The target is the Act minimal PKS acyl carrier protein from Actinomycetes: MSTLDMPRLKEIMRATADEDTDVDWEGDLLDQPFTDMGFDSLAVLEIATSIQQRFGLVMPDEVVAELTTPRSVIDYVNAHRPATA

The starting design is a two-helix minibinder of 67 residues: MSEKIEKEIEELRKKFIRKMRRILKLIEGVEGSEDSPNADSRLEFIIKEAINEIRDFIRRLRELMQQ

Co-folded model of the target and the binder:
Amino acid sequence: MSTLDMPRLKEIMRATADEDTDVDWEGDLLDQPFTDMGFDSLAVLEIATSIQQRFGLVMPDEVVAELTTPRSVIDYVNAHRPATA
Amino acid sequence: MSEKIEKEIEELRKKFIRKMRRILKLIEGVEGSEDSPNADSRLEFIIKEAINEIRDFIRRLRELMQQ
């Protein structure tokens, strides 16, 4: 079973990004708040929805509200992904 | 009417449409996972955010039109 890493998260972020986002895709994004990159609460929810579908896990709304950086997303997903074969 | 104000109104409209499209996409995502344990609360959150965006759009548009 796969884990979440920054390249995979970047693909999801690219699919969510729009004209309102301002992302330095070449930079180190791990600790950049999503809001600093122009992802509002609805955009972050869209990212979370994509992760739920790809990894088969549930991200309750209160958890999504705490996921402020790419690092927090990666840490959560890898700690909570199903341990299935 | 000021060309600057007209440009600001157009940018406001574009941003509003983008936000509405995202809201619709999120709603469609919830409908596709109705068996999810958090589907109802997520839909409520999305609706609340949509209402807030509509109210903000109307307020900001009214402010620009009064200039």

The site on the target includes an acidic loop (D18, E19, D20), a helical stretch bearing L42, L45 and E46, and the region around D61. Every structure and outcome here is computed, with nothing measured at the bench. Each step makes swaps in the binder and is compared with the parent sequence, the best design so far.

Problem: What do R22K, K25A, A39R and A50K do together?

Solution: They bring a large predicted loss, with no reliable binding pose. In the parent, R22 pairs with target D18 and E46, and K25 also pairs with E46, while A39 and A50 make no lasting contact. No single swap can be blamed.

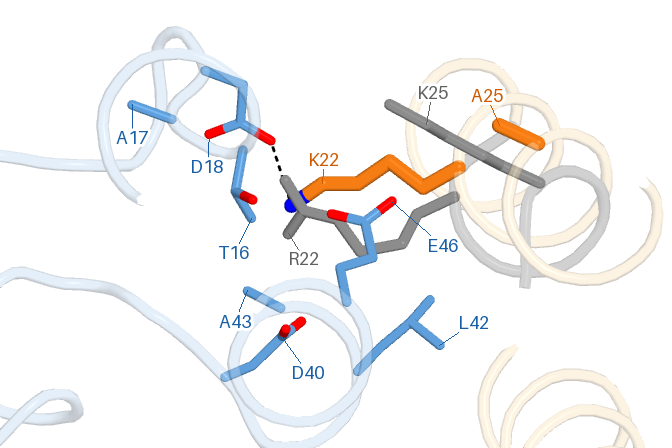
R22K and K25A near target D18 and E46, with old side chains gray, new ones orange and target residues blue. Each close-up shows one of several predicted models, with close polar atoms joined by dashes; the text goes by what most predictions agree on, which may be fewer bonds.

Problem: How do R18Y and L26F fare in helix 1?

Solution: They underperform badly in silico, and the complex cannot be modelled with confidence. Tyrosine gives up R18's salt bridges to target E19 and D20. Phenylalanine may be too bulky where L26 rests on target L42, L45 and E46.

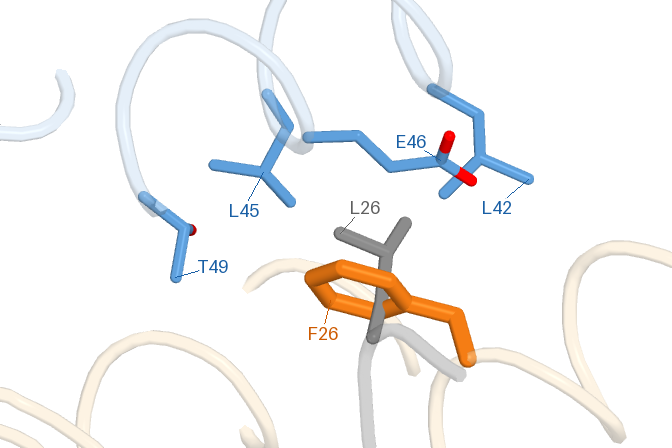
L26F beside target L42, L45, E46 and T49.

Problem: What about R22K with F45L?

Solution: This variant is expected to be a stronger binder, and it becomes the parent sequence. K22 keeps the arginine's salt bridges to target D18 and E46 and its hydrogen bond to the T16 backbone. In helix 2, the smaller L45 still touches target L45 and now also meets D61. Nearby, K15 gains a salt bridge to target D20 as R18 loses one. The swaps share the credit.

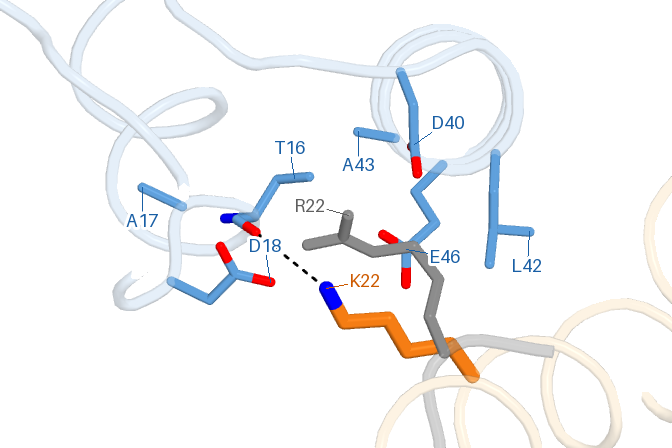
R22K near target T16, D18 and E46.

Problem: What happens when R18E reverses a charge?

Solution: The result is inferior by the score. R18's salt bridge to target E19 disappears, and glutamate finds no replacement partner, probably because the acidic loop repels it.

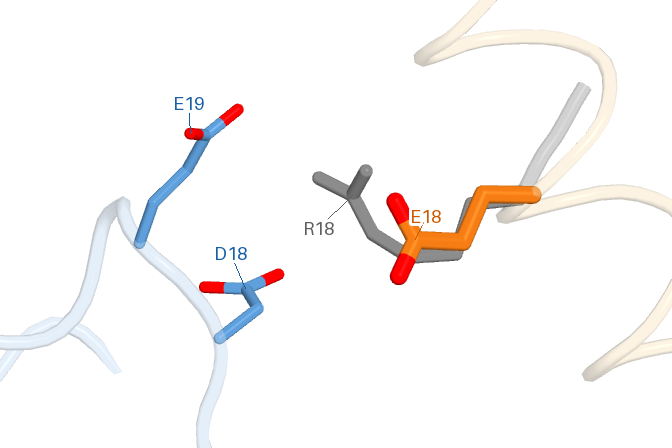
R18E near target D18 and E19.

Problem: Does K15R make a difference?

Solution: It gives a predicted gain and is kept. Like lysine, arginine lies against target D20 and forms a salt bridge with it. Its broader charged group may suit the loop better. R18 also settles against target E19, and K22 against target L42.

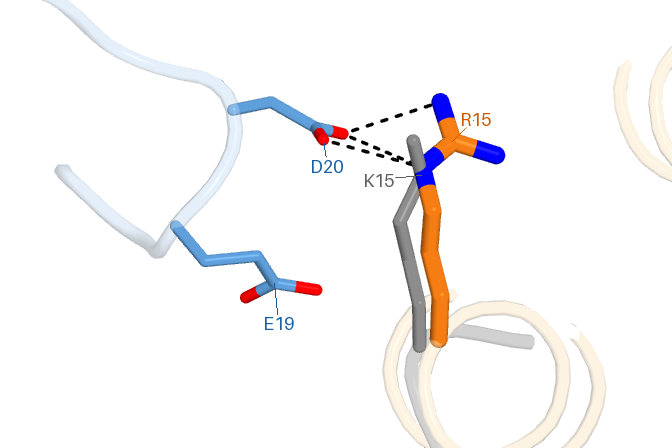
K15R near target E19 and D20.

Problem: What comes of K14R, E28A, K48S and E49L?

Solution: The set outperforms the parent in silico, and all four swaps carry forward. Only position 49, in helix 2, touches the target steadily. Glutamate there hydrogen-bonds to target S41 and touches L42, whereas leucine simply rests on S41. Shedding negative charge near an acidic target may help, though no swap is isolated.

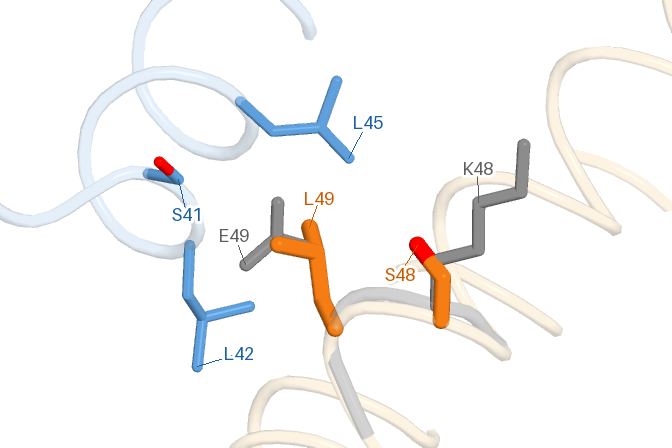
E49L and K48S near target S41, L42 and L45.

Problem: How does the binder respond to R18T and G29I?

Solution: It is expected to bind more weakly. R18 now forms salt bridges with target D18 and E19, and the short, neutral threonine holds neither. I29 gains contact with target Q53, but K19 loses its salt bridge to target D20, and K22 loses its bridge to E46.

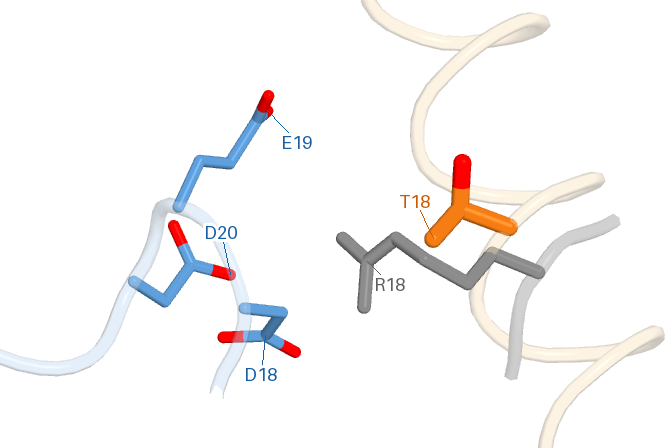
R18T near target D18, E19 and D20.

Problem: And G29I paired with K7R?

Solution: This is also a predicted loss. Position 7 stays clear of the target, while I29 only grazes target T49 and Q53. Binder S33 and N38 gain hydrogen bonds, so the contacts do not explain the drop. Replacing a flexible glycine at the end of helix 1 might strain the turn.

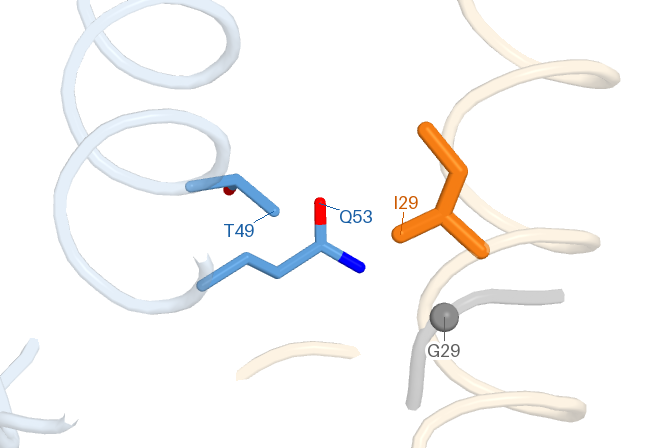
G29I near target T49 and Q53.

Problem: What follows from K22E, L26F, L49V and E53D?

Solution: The variant is far inferior by the score and has no dependable pose. K22E puts an acid where lysine pairs with target D18 and E46, a likely source of repulsion. The other swaps enlarge the side chain on target L45, shorten the one on target S41, and leave an acid at position 53, which faces target D40 in the parent.

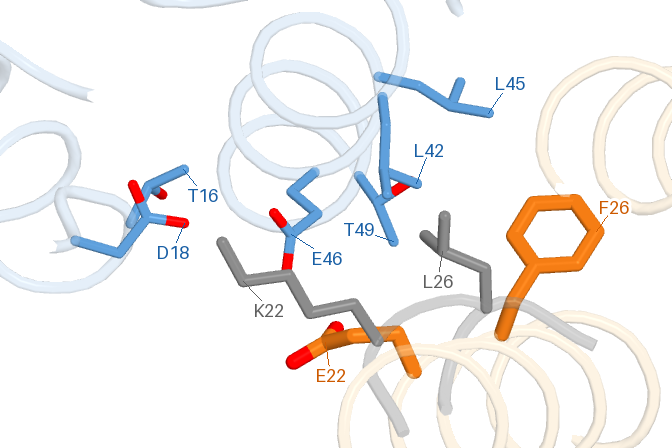
K22E and L26F near target D18, L45 and E46, with the variant laid onto the earlier design's pose.

Problem: What if R18T comes with I47A, D56N and R62A?

Solution: A weaker binder is expected. T18 again holds neither target D18 nor E19, and K19 again loses target D20, although R14 and R15 pick up salt bridges to E19. The three helix 2 swaps make no steady target contact, but they could affect the fold.

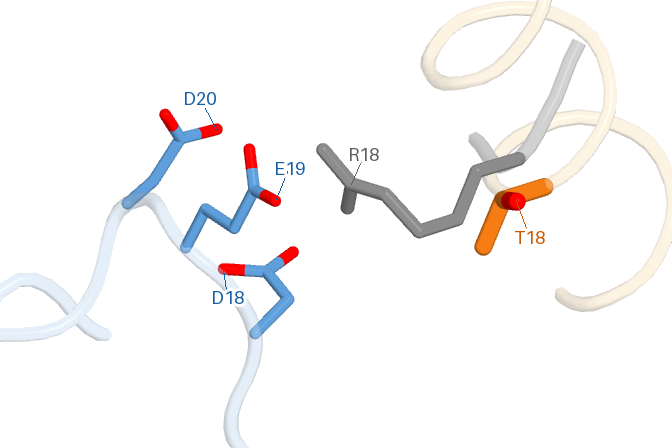
R18T beside target D18, E19 and D20.

Problem: What is the effect of E10A and L64I?

Solution: The prediction is essentially unchanged, and the parent stays. Neither position holds on to the target before or after, which fits the neutral result.

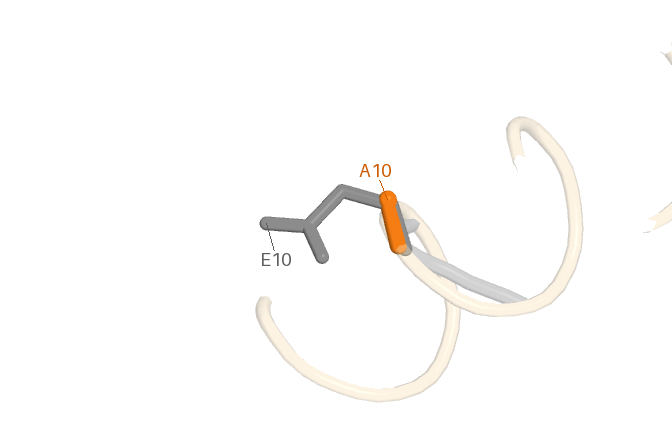
E10A, with no target residue close enough to draw.

Problem: How do K22L, I23S, L49R and E53L perform?

Solution: They underperform by a wide margin in silico, leaving the pose uncertain. Leucine cannot make K22's salt bridges, and serine removes the hydrophobic side chain that I23 lays on target L42. L49R adds charge where leucine meets target S41. Any relief from removing E53's acid near target D40 is not enough.

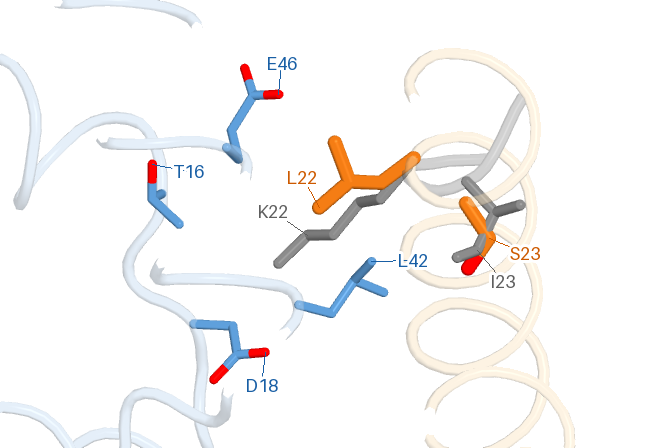
K22L and I23S near target D18, L42 and E46.

Problem: What do R15N and L45F change?

Solution: They produce a large predicted loss. Asparagine only brushes target D20, and the salt bridge is gone. F45 touches target L45 and D61 just as leucine does. The contacts point toward position 15, but the larger ring may also contribute.

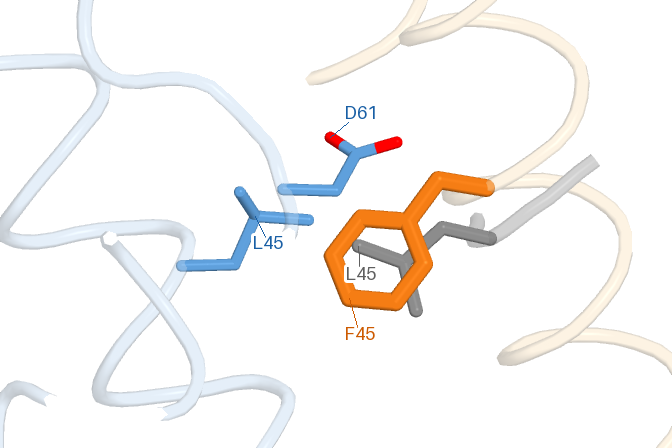
L45F near target L45 and D61.

Problem: What about K19R, K22E, N38R and R42H?

Solution: This variant is expected to be a much weaker binder. E22 loses lysine's salt bridges and faces the like charge of target E46. R19 keeps target D40 and L42 but drops D20. H42 hydrogen-bonds to target D61, without R42's salt bridge or its bond to the M59 backbone. R38 adds contact with target P60, but overall the charge pairing is much poorer.

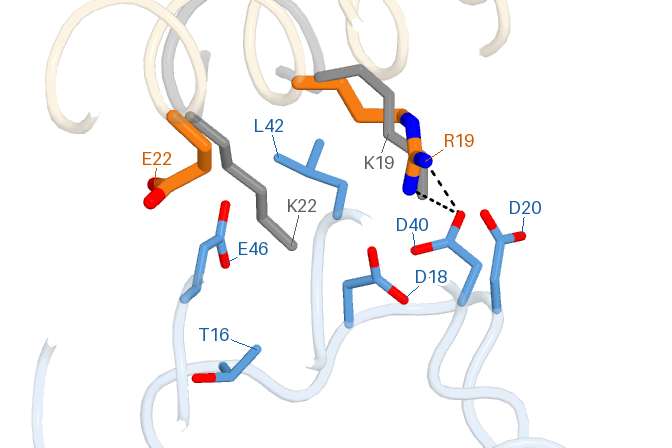
K19R and K22E near target D18, D20, D40 and E46.

Problem: Where do K22Q and N38D leave the design?

Solution: It is inferior by the score. Glutamine still touches target L42 and hydrogen-bonds to E46, but loses both salt bridges and the bond to the T16 backbone, suggesting that the charge matters. D38, like asparagine, only skims target V58, though it adds negative charge.

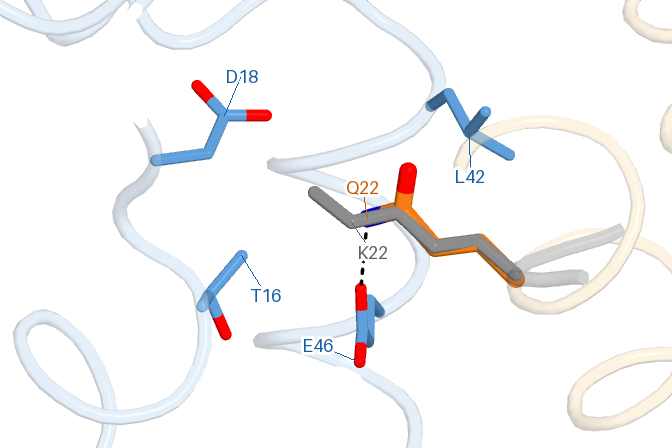
K22Q near target T16, D18, L42 and E46.

Problem: What happens with R15M, K19W, L49M and E53K?

Solution: The predicted loss is large, and no trustworthy pose emerges. Methionine and tryptophan remove the charges that pair with target D20 and, for K19, D40. M49 alters the side chain on target S41. K53 could in principle attract target D40, but it does not rescue the set.

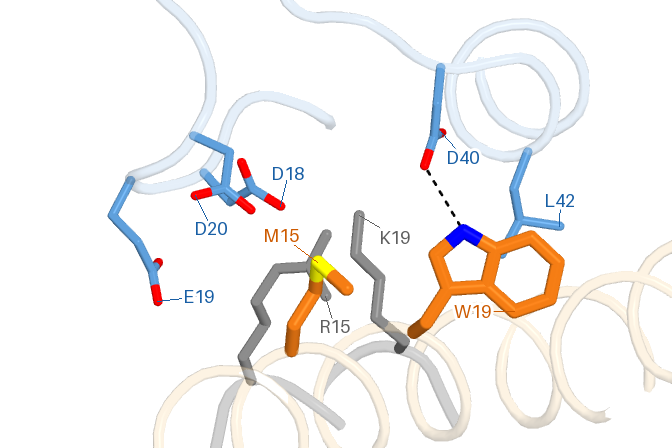
K19W and R15M near target D20, D40 and L42.

Problem: What does L49V do alone?

Solution: It underperforms sharply in silico. Valine keeps the contact with target S41 and adds L42, while K19 loses its salt bridge to target D20. These changes hardly explain so large a drop. Valine's branching close to the backbone suits helices poorly and may disturb the fit.

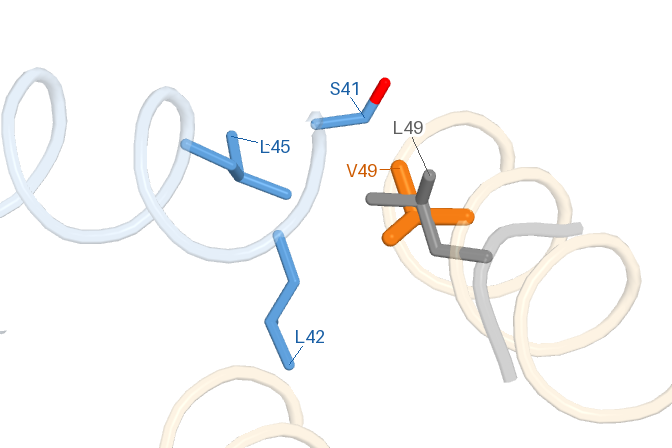
L49V near target S41, L42 and L45.

The best design is the parent from step 6, carrying K14R, K15R, R22K, E28A, F45L, K48S and E49L. It is far superior to the start by the score, with a confidently modelled interface: MSEKIEKEIEELRRRFIRKMRKILKLIAGVEGSEDSPNADSRLELIISLAINEIRDFIRRLRELMQQ

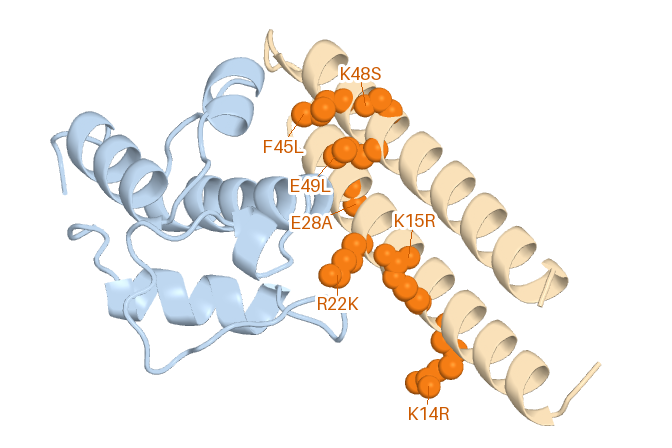
The final complex, with the target pale blue, the binder pale orange and side chains that differ from the start as orange spheres.

What does this target want? The predictions favor long, positive side chains along binder helix 1: R15 for target D20, R18 for D18 and E19, K19 for D20 and D40, and K22 for D18, E46 and the T16 backbone. On helix 2, binder R42 and S41 hold target D61. Single swaps support arginine over lysine at 15 and over glutamate at 18, while the other charge preferences rest on combined swaps and contacts.

Alongside these charges, the predictions favor aliphatic side chains: binder I23 on target L42, binder L26 and L45 on target L45, and binder L49 on target S41. They argue against acidic or neutral replacements for the helix 1 charges, and against valine at 49. Phenylalanine at 26 and isoleucine at 29 also look unpromising, although neither is tested alone.